# Editing a minibinder against a cyanobacterial chromosome segregation ATPase

The target is a chromosome segregation ATPase from Cyanophyceae, possibly just one domain of it.

Target sequence: MLYLAQVHKNEFLDQYQLRLLARQETDQLWAMIPEEAFILLGKGKTISEGLLVLVELSATGEIAKLEEASNWVMNLVQAYLTTGITPELLQQEAERAEQWRQSLTLQNQDLARRSLELEARREQIQALEESLKRERNGNHKDEAADS

Starting 94-residue minibinder: GEPLTIRAEAEVRDGDRESPAELTIDYDPDDDDTYRVTARARDLETGEESAYRGRVPRVAPDAFSVHSEDDGRRLFLGLVPNDDGTYTVYATIR

Predicted structure:
């Protein structure tokens, strides 16, 4: 499991240790480690105090891989921090999309109302046309019967 | 994980002062990735007792800090296993 850690020197143990800062839970999700906890590097290791590192630990806490985190940080900056996209921006855009959706819902309701009104008016006009057609045909029938 | 208790005598460092103490360190599973740790210290010269608590990642059981609820002080513990199954414990109050 991959961790982000910082190198500290423990003067009492006369060795360097890794302060665990965060753990990778999935490819895209990290969790902070608020507890103050350390992986001991053992005597004889020389490493810059304060250095940020990525460390891969086994389930028993053994170090499988240890490397400086500078490239990883730069990759995070490039991938996530050059776009201007923030959680706040995403929330704002979601709110704007919801407002637009509500506006479209109201427009659709208004259009549906107007469509029903137009259909009712069309039926009224059609009924009047049929009434006038029967009245005209009745007049011709009356004239033919007289003639 | 199962509970684990480690008992040791150690010099507890507090600034420039060191005092011998009997330490009892209990690791109780908290979840899949953590232990709940209780460290009890009894000063062998005064008899004074102290208790410290904290949560500790299971991958880092040998070096960590716990805190006292009574005065907010923190205790750093470093545990180094010996060949005979006992532990040499380094303890520093901050």
């Amino acid at each position: 499991m991959l961790y982000l850690a910082q190198v500290h020197k423990n003067e009492f143990l006369d060795q360097y240790q890794l302060r665990l800062l965060a753990r990778q839970e999935t490819d895209q999700l990290w969790a902070m480690i608020p507890e103050e906890a350390f992986i001991l590097l053992g005597k004889g290791k020389t490493i810059s105090e304060g250095l940020l590192v990525l460390v891969e630990l086994s389930a028993t806490g053994e170090i499988a891989k240890l490397e400086e985190a500078s490239n990883w940080v730069m990759n995070l900056v490039q991938a996530y921090l050059t776009t201007g996209i923030t959680p706040e921006l995403l929330q704002q855009e979601a709110e704007r999309a919801e407002q637009w959706r509500q506006s479209l819902t109201l427009q659709n309701q208004d259009l549906a109302r107007r469509s029903l009104e137009l259909e009712a008016r069309r039926e009224q006009i059609q009924a009047l046309e049929e009434s006038l057609k029967r009245e005209r045909n009745g007049n011709h029938k009356d004239e033919a019967a007289d003639s | 994980g199962e509970p684990l208790t480690i008992r040791a005598e150690a010099e507890v460092r507090d600034g420039d002062r060191e005092s011998p103490a009997e330490l009892t360190i209990d690791y109780d599973p908290d979840d899949d990735d953590t232990y709940r740790v209780t460290a009890r210290a009894r000063d062998l010269e005064t008899g004074e007792e102290s208790a410290y608590r904290g949560r500790v990642p299971r991958v880092a059981p040998d070096a960590f800090s716990v805190h006292s609820e009574d005065d907010g002080r923190r205790l750093f513990l470093g545990l180094v296993p010996n060949d005979d199954g006992t532990y040499t414990v380094y303890a520093t109050i901050r």

The target site includes a hydrophobic strand (A37 to L40), the acidic E35 and E36 just before it, a loop from N10 to L13, and a patch around Y3 and L57.

All structures and outcomes here are computed predictions, not measurements. Every edit is to the binder, and each variant is built on and compared with the baseline, the best design so far.

## R55N+A63F+F64W+S65H

Problem: Binder R55 forms a salt bridge with target E35, while A63, F64 and S65 lie along target E36 to L40. What does replacing all four do?

Solution: Predicted affinity decreases, and the binder cannot be placed reliably. Larger side chains may crowd the paired backbones, though no single edit can be blamed.

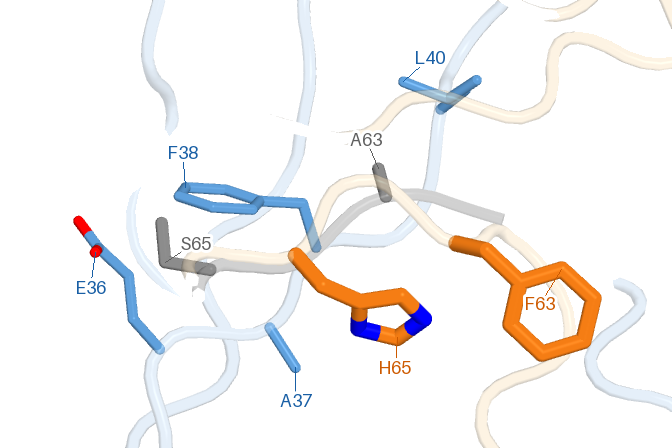
A63F and S65H on the baseline pose near target E36, A37, F38 and L40, with old side chains gray, new ones orange and target residues blue. Here and below, any dashes link polar atoms that lie close in one sampled model; the discussion ignores those that don't recur across predictions.

## F76I

Problem: Binder F76 rests against target N10 and F38. How does isoleucine compare?

Solution: The variant is a poorer predicted binder, with an uncertain position. In these surroundings, isoleucine probably cannot replace the ring's broad contact.

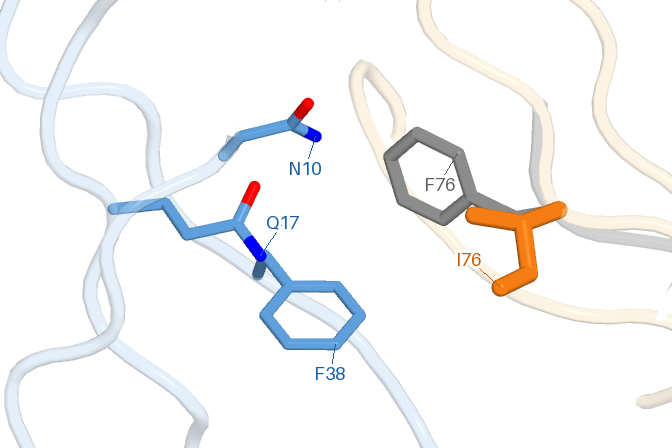
F76I on the baseline pose near target N10, Q17 and F38.

## P57L+A63P+T92V

Problem: Binder P57 touches target A37, A63 shares a backbone hydrogen bond with target F38, and T92 meets target F12. What follows from these edits?

Solution: Predicted affinity decreases, leaving no dependable model of the complex. Proline lacks an amide hydrogen and may disturb strand pairing, but the other edits could also contribute.

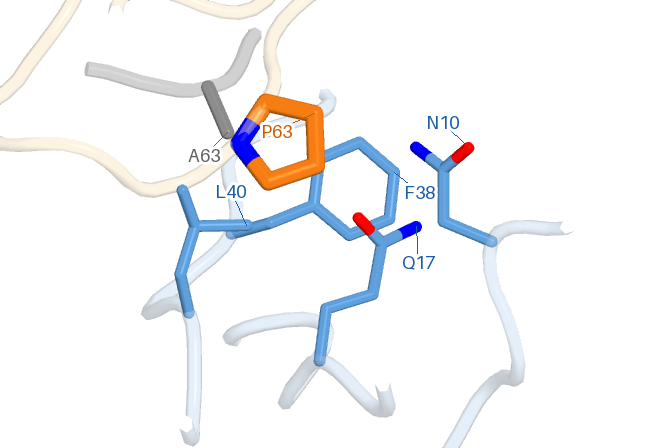
A63P on the baseline pose near target F38 and L40.

## F64M

Problem: Binder F64 lies against target A37. What happens with methionine?

Solution: This is a poorer predicted binder, and its contacts are unresolved. A flexible chain may cover the small alanine less well than a rigid ring.

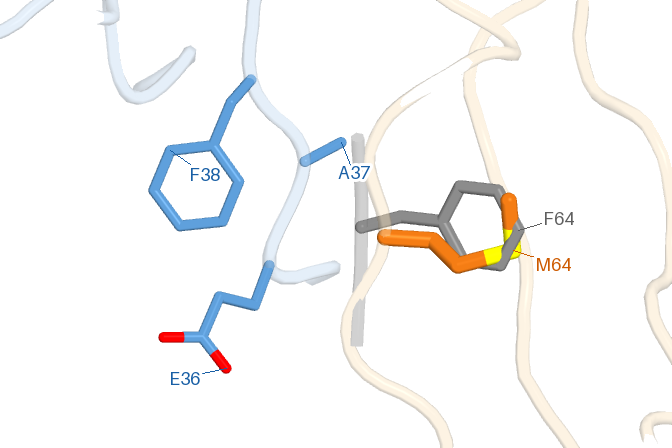
F64M on the baseline pose near target E36, A37 and F38.

## F64K

Problem: The same binder ring on target A37 becomes lysine, near the target's acidic E36. Which way does the prediction move?

Solution: Predicted affinity decreases, with no clear placement. Since neutral methionine also falls short, losing the ring is a plausible common cause.

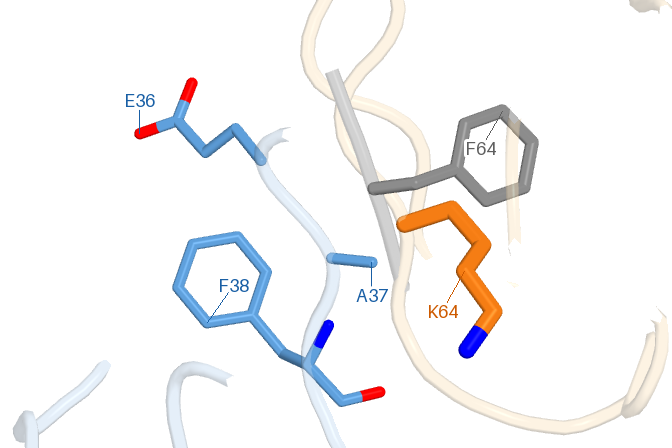
F64K on the baseline pose near target E36, A37 and F38.

## R13K+P57G+R74A

Problem: Binder R13 touches target F12, P57 touches target A37, and R74 forms a salt bridge with target E36. How does this variant fare?

Solution: It is a poorer predicted binder whose docking is uncertain. Alanine cannot keep the salt bridge and glycine offers little packing, so either could be responsible, as could R13K.

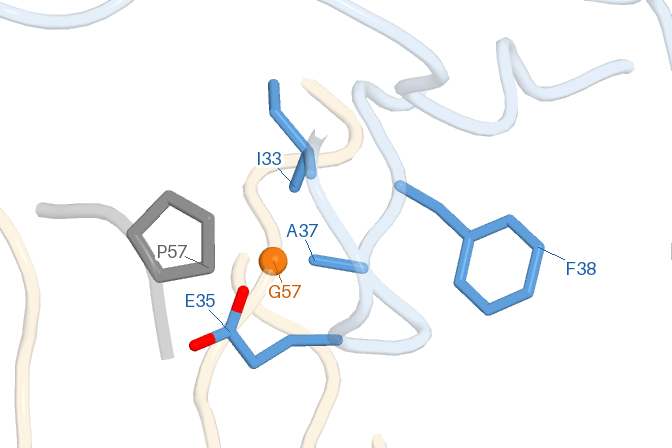
P57G on the baseline pose near target E35 and A37.

## F76N

Problem: Binder F76, against target N10 and F38, becomes small and polar. What is the effect?

Solution: Predicted affinity decreases, and no new contacts can be trusted. As with isoleucine, the ring's packing is probably missed.

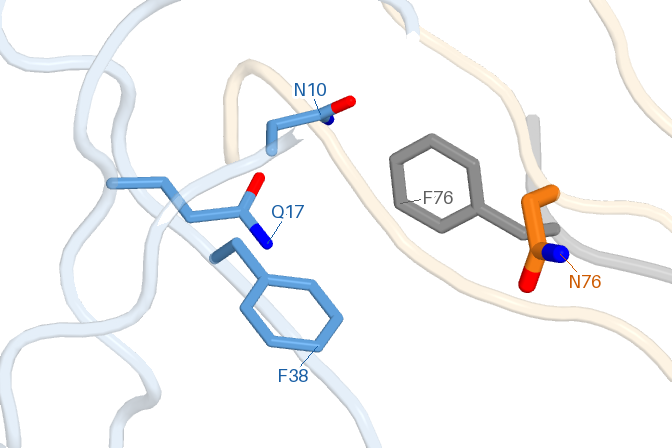
F76N near target N10, Q17 and F38.

## S65A

Problem: Binder S65 touches target E36, making both a backbone hydrogen bond and a side-chain one. What does removing its hydroxyl do?

Solution: Predicted affinity increases, and S65A joins the baseline. The side-chain bond goes, but the backbone bond and packing remain, and binder R74 and F76 now press against target E36. The hydroxyl may have cost more to bury than its bond repaid.

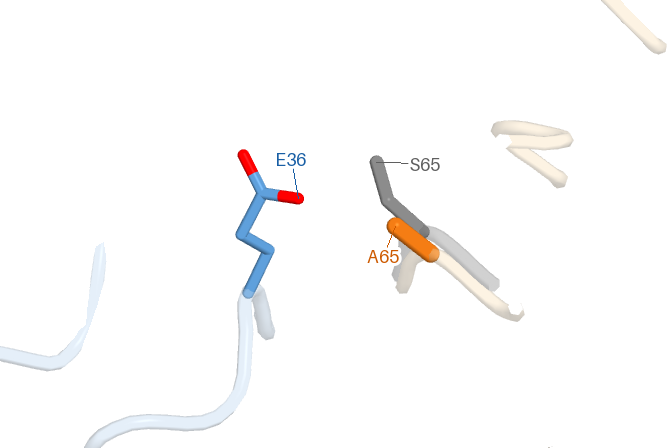
S65A beside target E36.

## A63R+A65S+Y90D+A91Q

Problem: Binder A63 and A65 pair with target F38 and E36, Y90 touches target L13, and A91 has no consistent contact. How do polar replacements fare?

Solution: Predicted affinity decreases sharply, and the complex is poorly defined. Reversing S65A and putting charges beside hydrophobic target residues may both contribute.

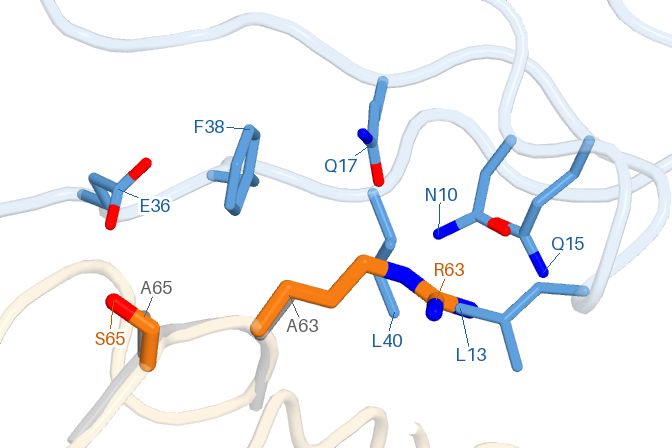
A63R and A65S on the baseline pose near target E36, F38 and L40.

## R55M+V59T+A63E+F64M

Problem: Binder R55 touches target E35, V59 meets target Y3, L57 and G61, and A63 and F64 line the target's hydrophobic strand. What results from changing them together?

Solution: The variant is a far poorer predicted binder, without a reliable orientation. F64M is already unfavorable alone in the starting design, and polar groups at binder positions 59 and 63 may add a burial cost.

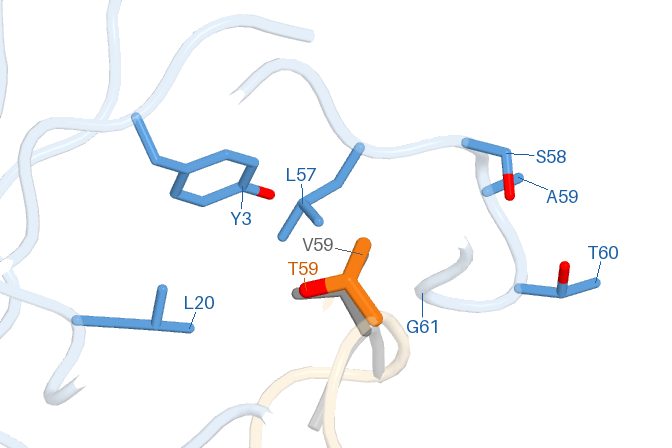
V59T on the baseline pose near target Y3, L57 and G61.

## R13Q+D33A+A63I+F64A

Problem: Binder R13 touches target F12, D33 grazes target R23, and A63 and F64 cover target A37, F38 and L40. What do these edits do?

Solution: Predicted affinity decreases greatly, and the binder's position is unclear. Branched isoleucine may crowd the strand while F64A removes the ring, but their effects cannot be separated.

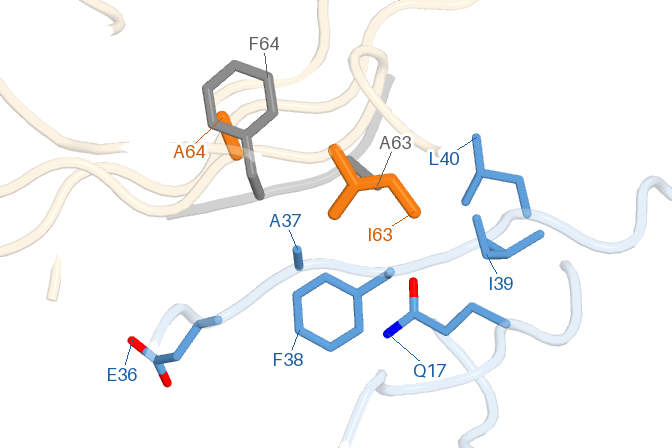
A63I and F64A on the baseline pose near target A37, F38 and L40.

## R55Q+A65L+F76M

Problem: Binder R55 touches target E35, A65 pairs with target E36, and F76 meets target E36 and F38. How does this combination compare?

Solution: It is a much poorer predicted binder, with no trustworthy contacts. Leucine may be too large for the alanine's space, and losing the charge and ring could also matter.

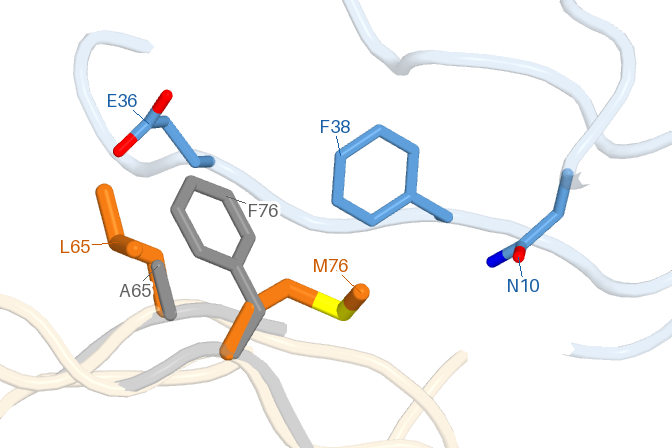
F76M and A65L on the baseline pose near target N10, E36 and F38.

## R13L+F64V+Y90F+T92L

Problem: Binder R13 and, faintly, T92 touch target F12, while F64 meets target A37 and Y90 meets target L13. What do four nonpolar replacements bring?

Solution: Predicted affinity decreases steeply, and no convincing complex emerges. Losing binder F64 fits the earlier single edits, though it may not explain the whole drop.

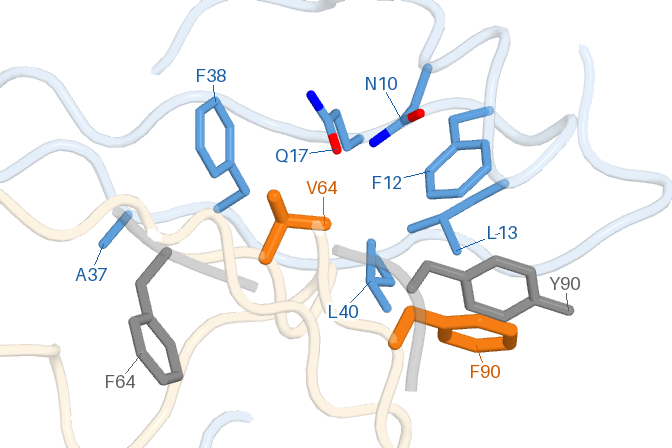
Y90F and F64V on the baseline pose near target F12, L13 and A37.

## R74W+L79Y+Y90W

Problem: Binder R74 forms a salt bridge with target E36, L79 brushes target L40, and Y90 touches target L13. What happens with large aromatics at all three?

Solution: The result is a far poorer predicted binder that cannot be positioned with confidence. The lost charge pair and added bulk are both plausible causes.

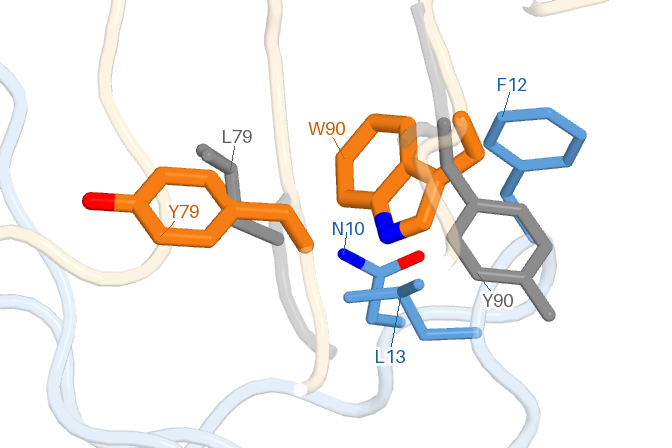
Y90W and L79Y on the baseline pose near target N10, F12 and L13.

## V59A

Problem: From a binder loop, V59 contacts target Y3, L57 and G61. What does shortening it do?

Solution: Predicted affinity decreases. Alanine reaches only target Y3, and binder R74 loses its packing against target E36. Binder D33 and A60 gain contacts with target R23 and F38, apparently too little to replace valine's hydrophobic fit.

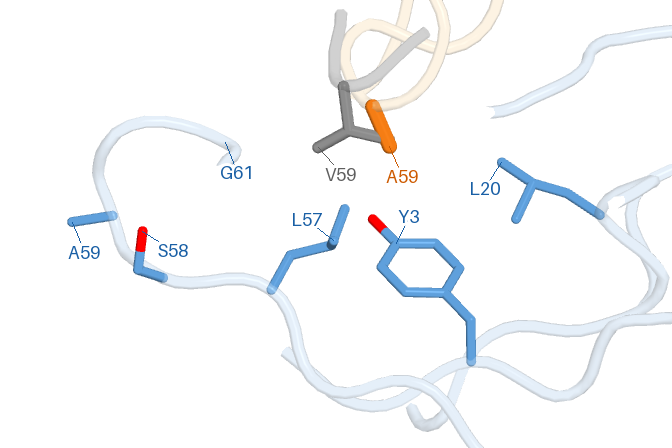
V59A near target Y3, L57 and G61.

## R36T+G78A+T92R

Problem: Binder R36 has no lasting target contact, while G78 and T92 only graze target L13 and F12, respectively. How does the prediction respond?

Solution: This is a better predicted binder, and all three edits enter the baseline. Binder A78 now lies against target L13, and R92 against target F12. Binder F76 trades target E36 for F12 and L13, and binder V59 gains target A59. Fuller coverage of the loop's hydrophobic residues probably helps, although no edit is tested alone.

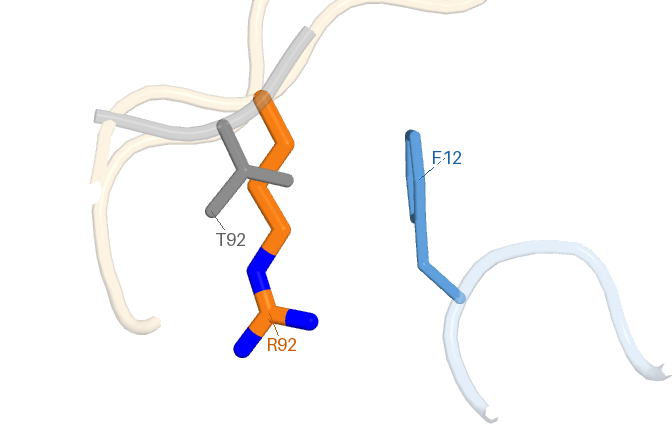
T92R beside target F12.

## E2P+V66I+H67R+F76I

Problem: Binder E2 and V66 make no regular target contact, H67 skims target E36, and F76 touches target F12, L13 and F38. What is the combined effect?

Solution: Predicted affinity increases, and all four edits are kept. Binder I76 meets target E11 and F12, while binder R92 and R94 form salt bridges with that glutamate. Binder A78 shifts from target L13 to F12, and binder R13 and V59 lose target F12 and A59, respectively. The other three edited residues gain no contacts.

F76I is unfavorable alone in the starting design, so context seems to matter. The new salt bridges may offset the missing ring, but isoleucine itself cannot be credited.

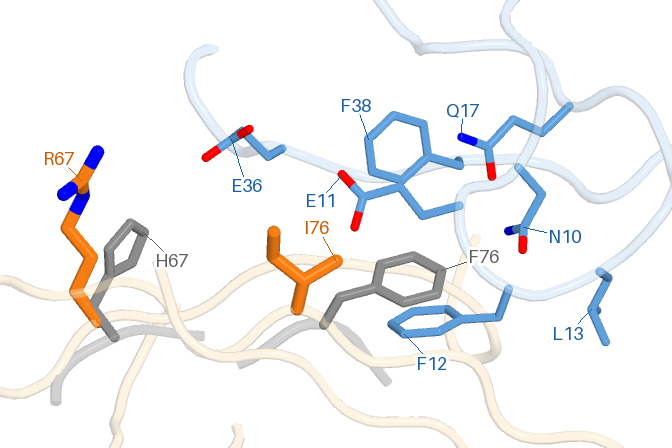
F76I and H67R near target E11, F12, E36 and F38.

## What the target wants

The best design carries E2P+R36T+S65A+V66I+H67R+F76I+G78A+T92R. It is a far better predicted binder than the start, with a confidently modelled interface.

Final sequence: GPPLTIRAEAEVRDGDRESPAELTIDYDPDDDDTYTVTARARDLETGEESAYRGRVPRVAPDAFAIRSEDDGRRLILALVPNDDGTYTVYARIR

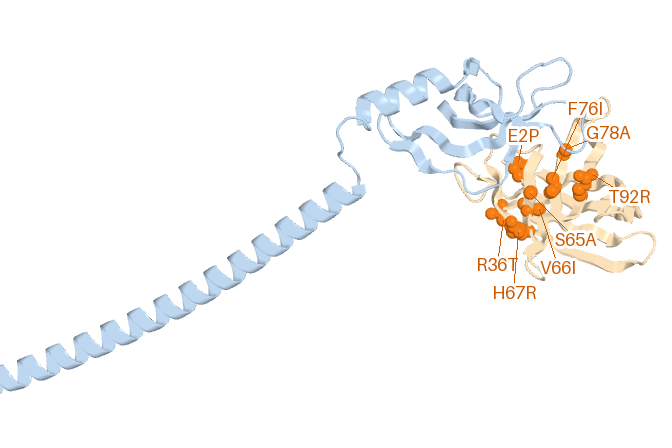
The final complex, with the target pale blue, the binder pale orange and side chains that differ from the start as orange spheres.

The predictions favor a binder strand whose backbone pairs with target E36 and F38, with alanines at binder positions 63 and 65 flanking F64. Single edits support F64 and A65, whereas the case for A63 rests on combined edits. Nearby, binder P57 covers target A37, and valine suits binder position 59, against target Y3 and L57.

They also favor hydrophobic cover for target F12 and L13, supplied by binder I76, A78, V80 and Y90. Complementary charges surround these contacts: binder R55 with target E35, R74 with target E36, R92 and R94 with target E11, and D33 with target R23.

On the binder, the predictions argue against replacing F64 or shrinking V59 and, less certainly, against bulk at 63 or 65, proline or charge at 63, and removing R55, R74 or Y90. Position 76 depends on its setting: phenylalanine is preferred in the starting design, and isoleucine is accepted only alongside other edits, in a model where arginines engage target E11.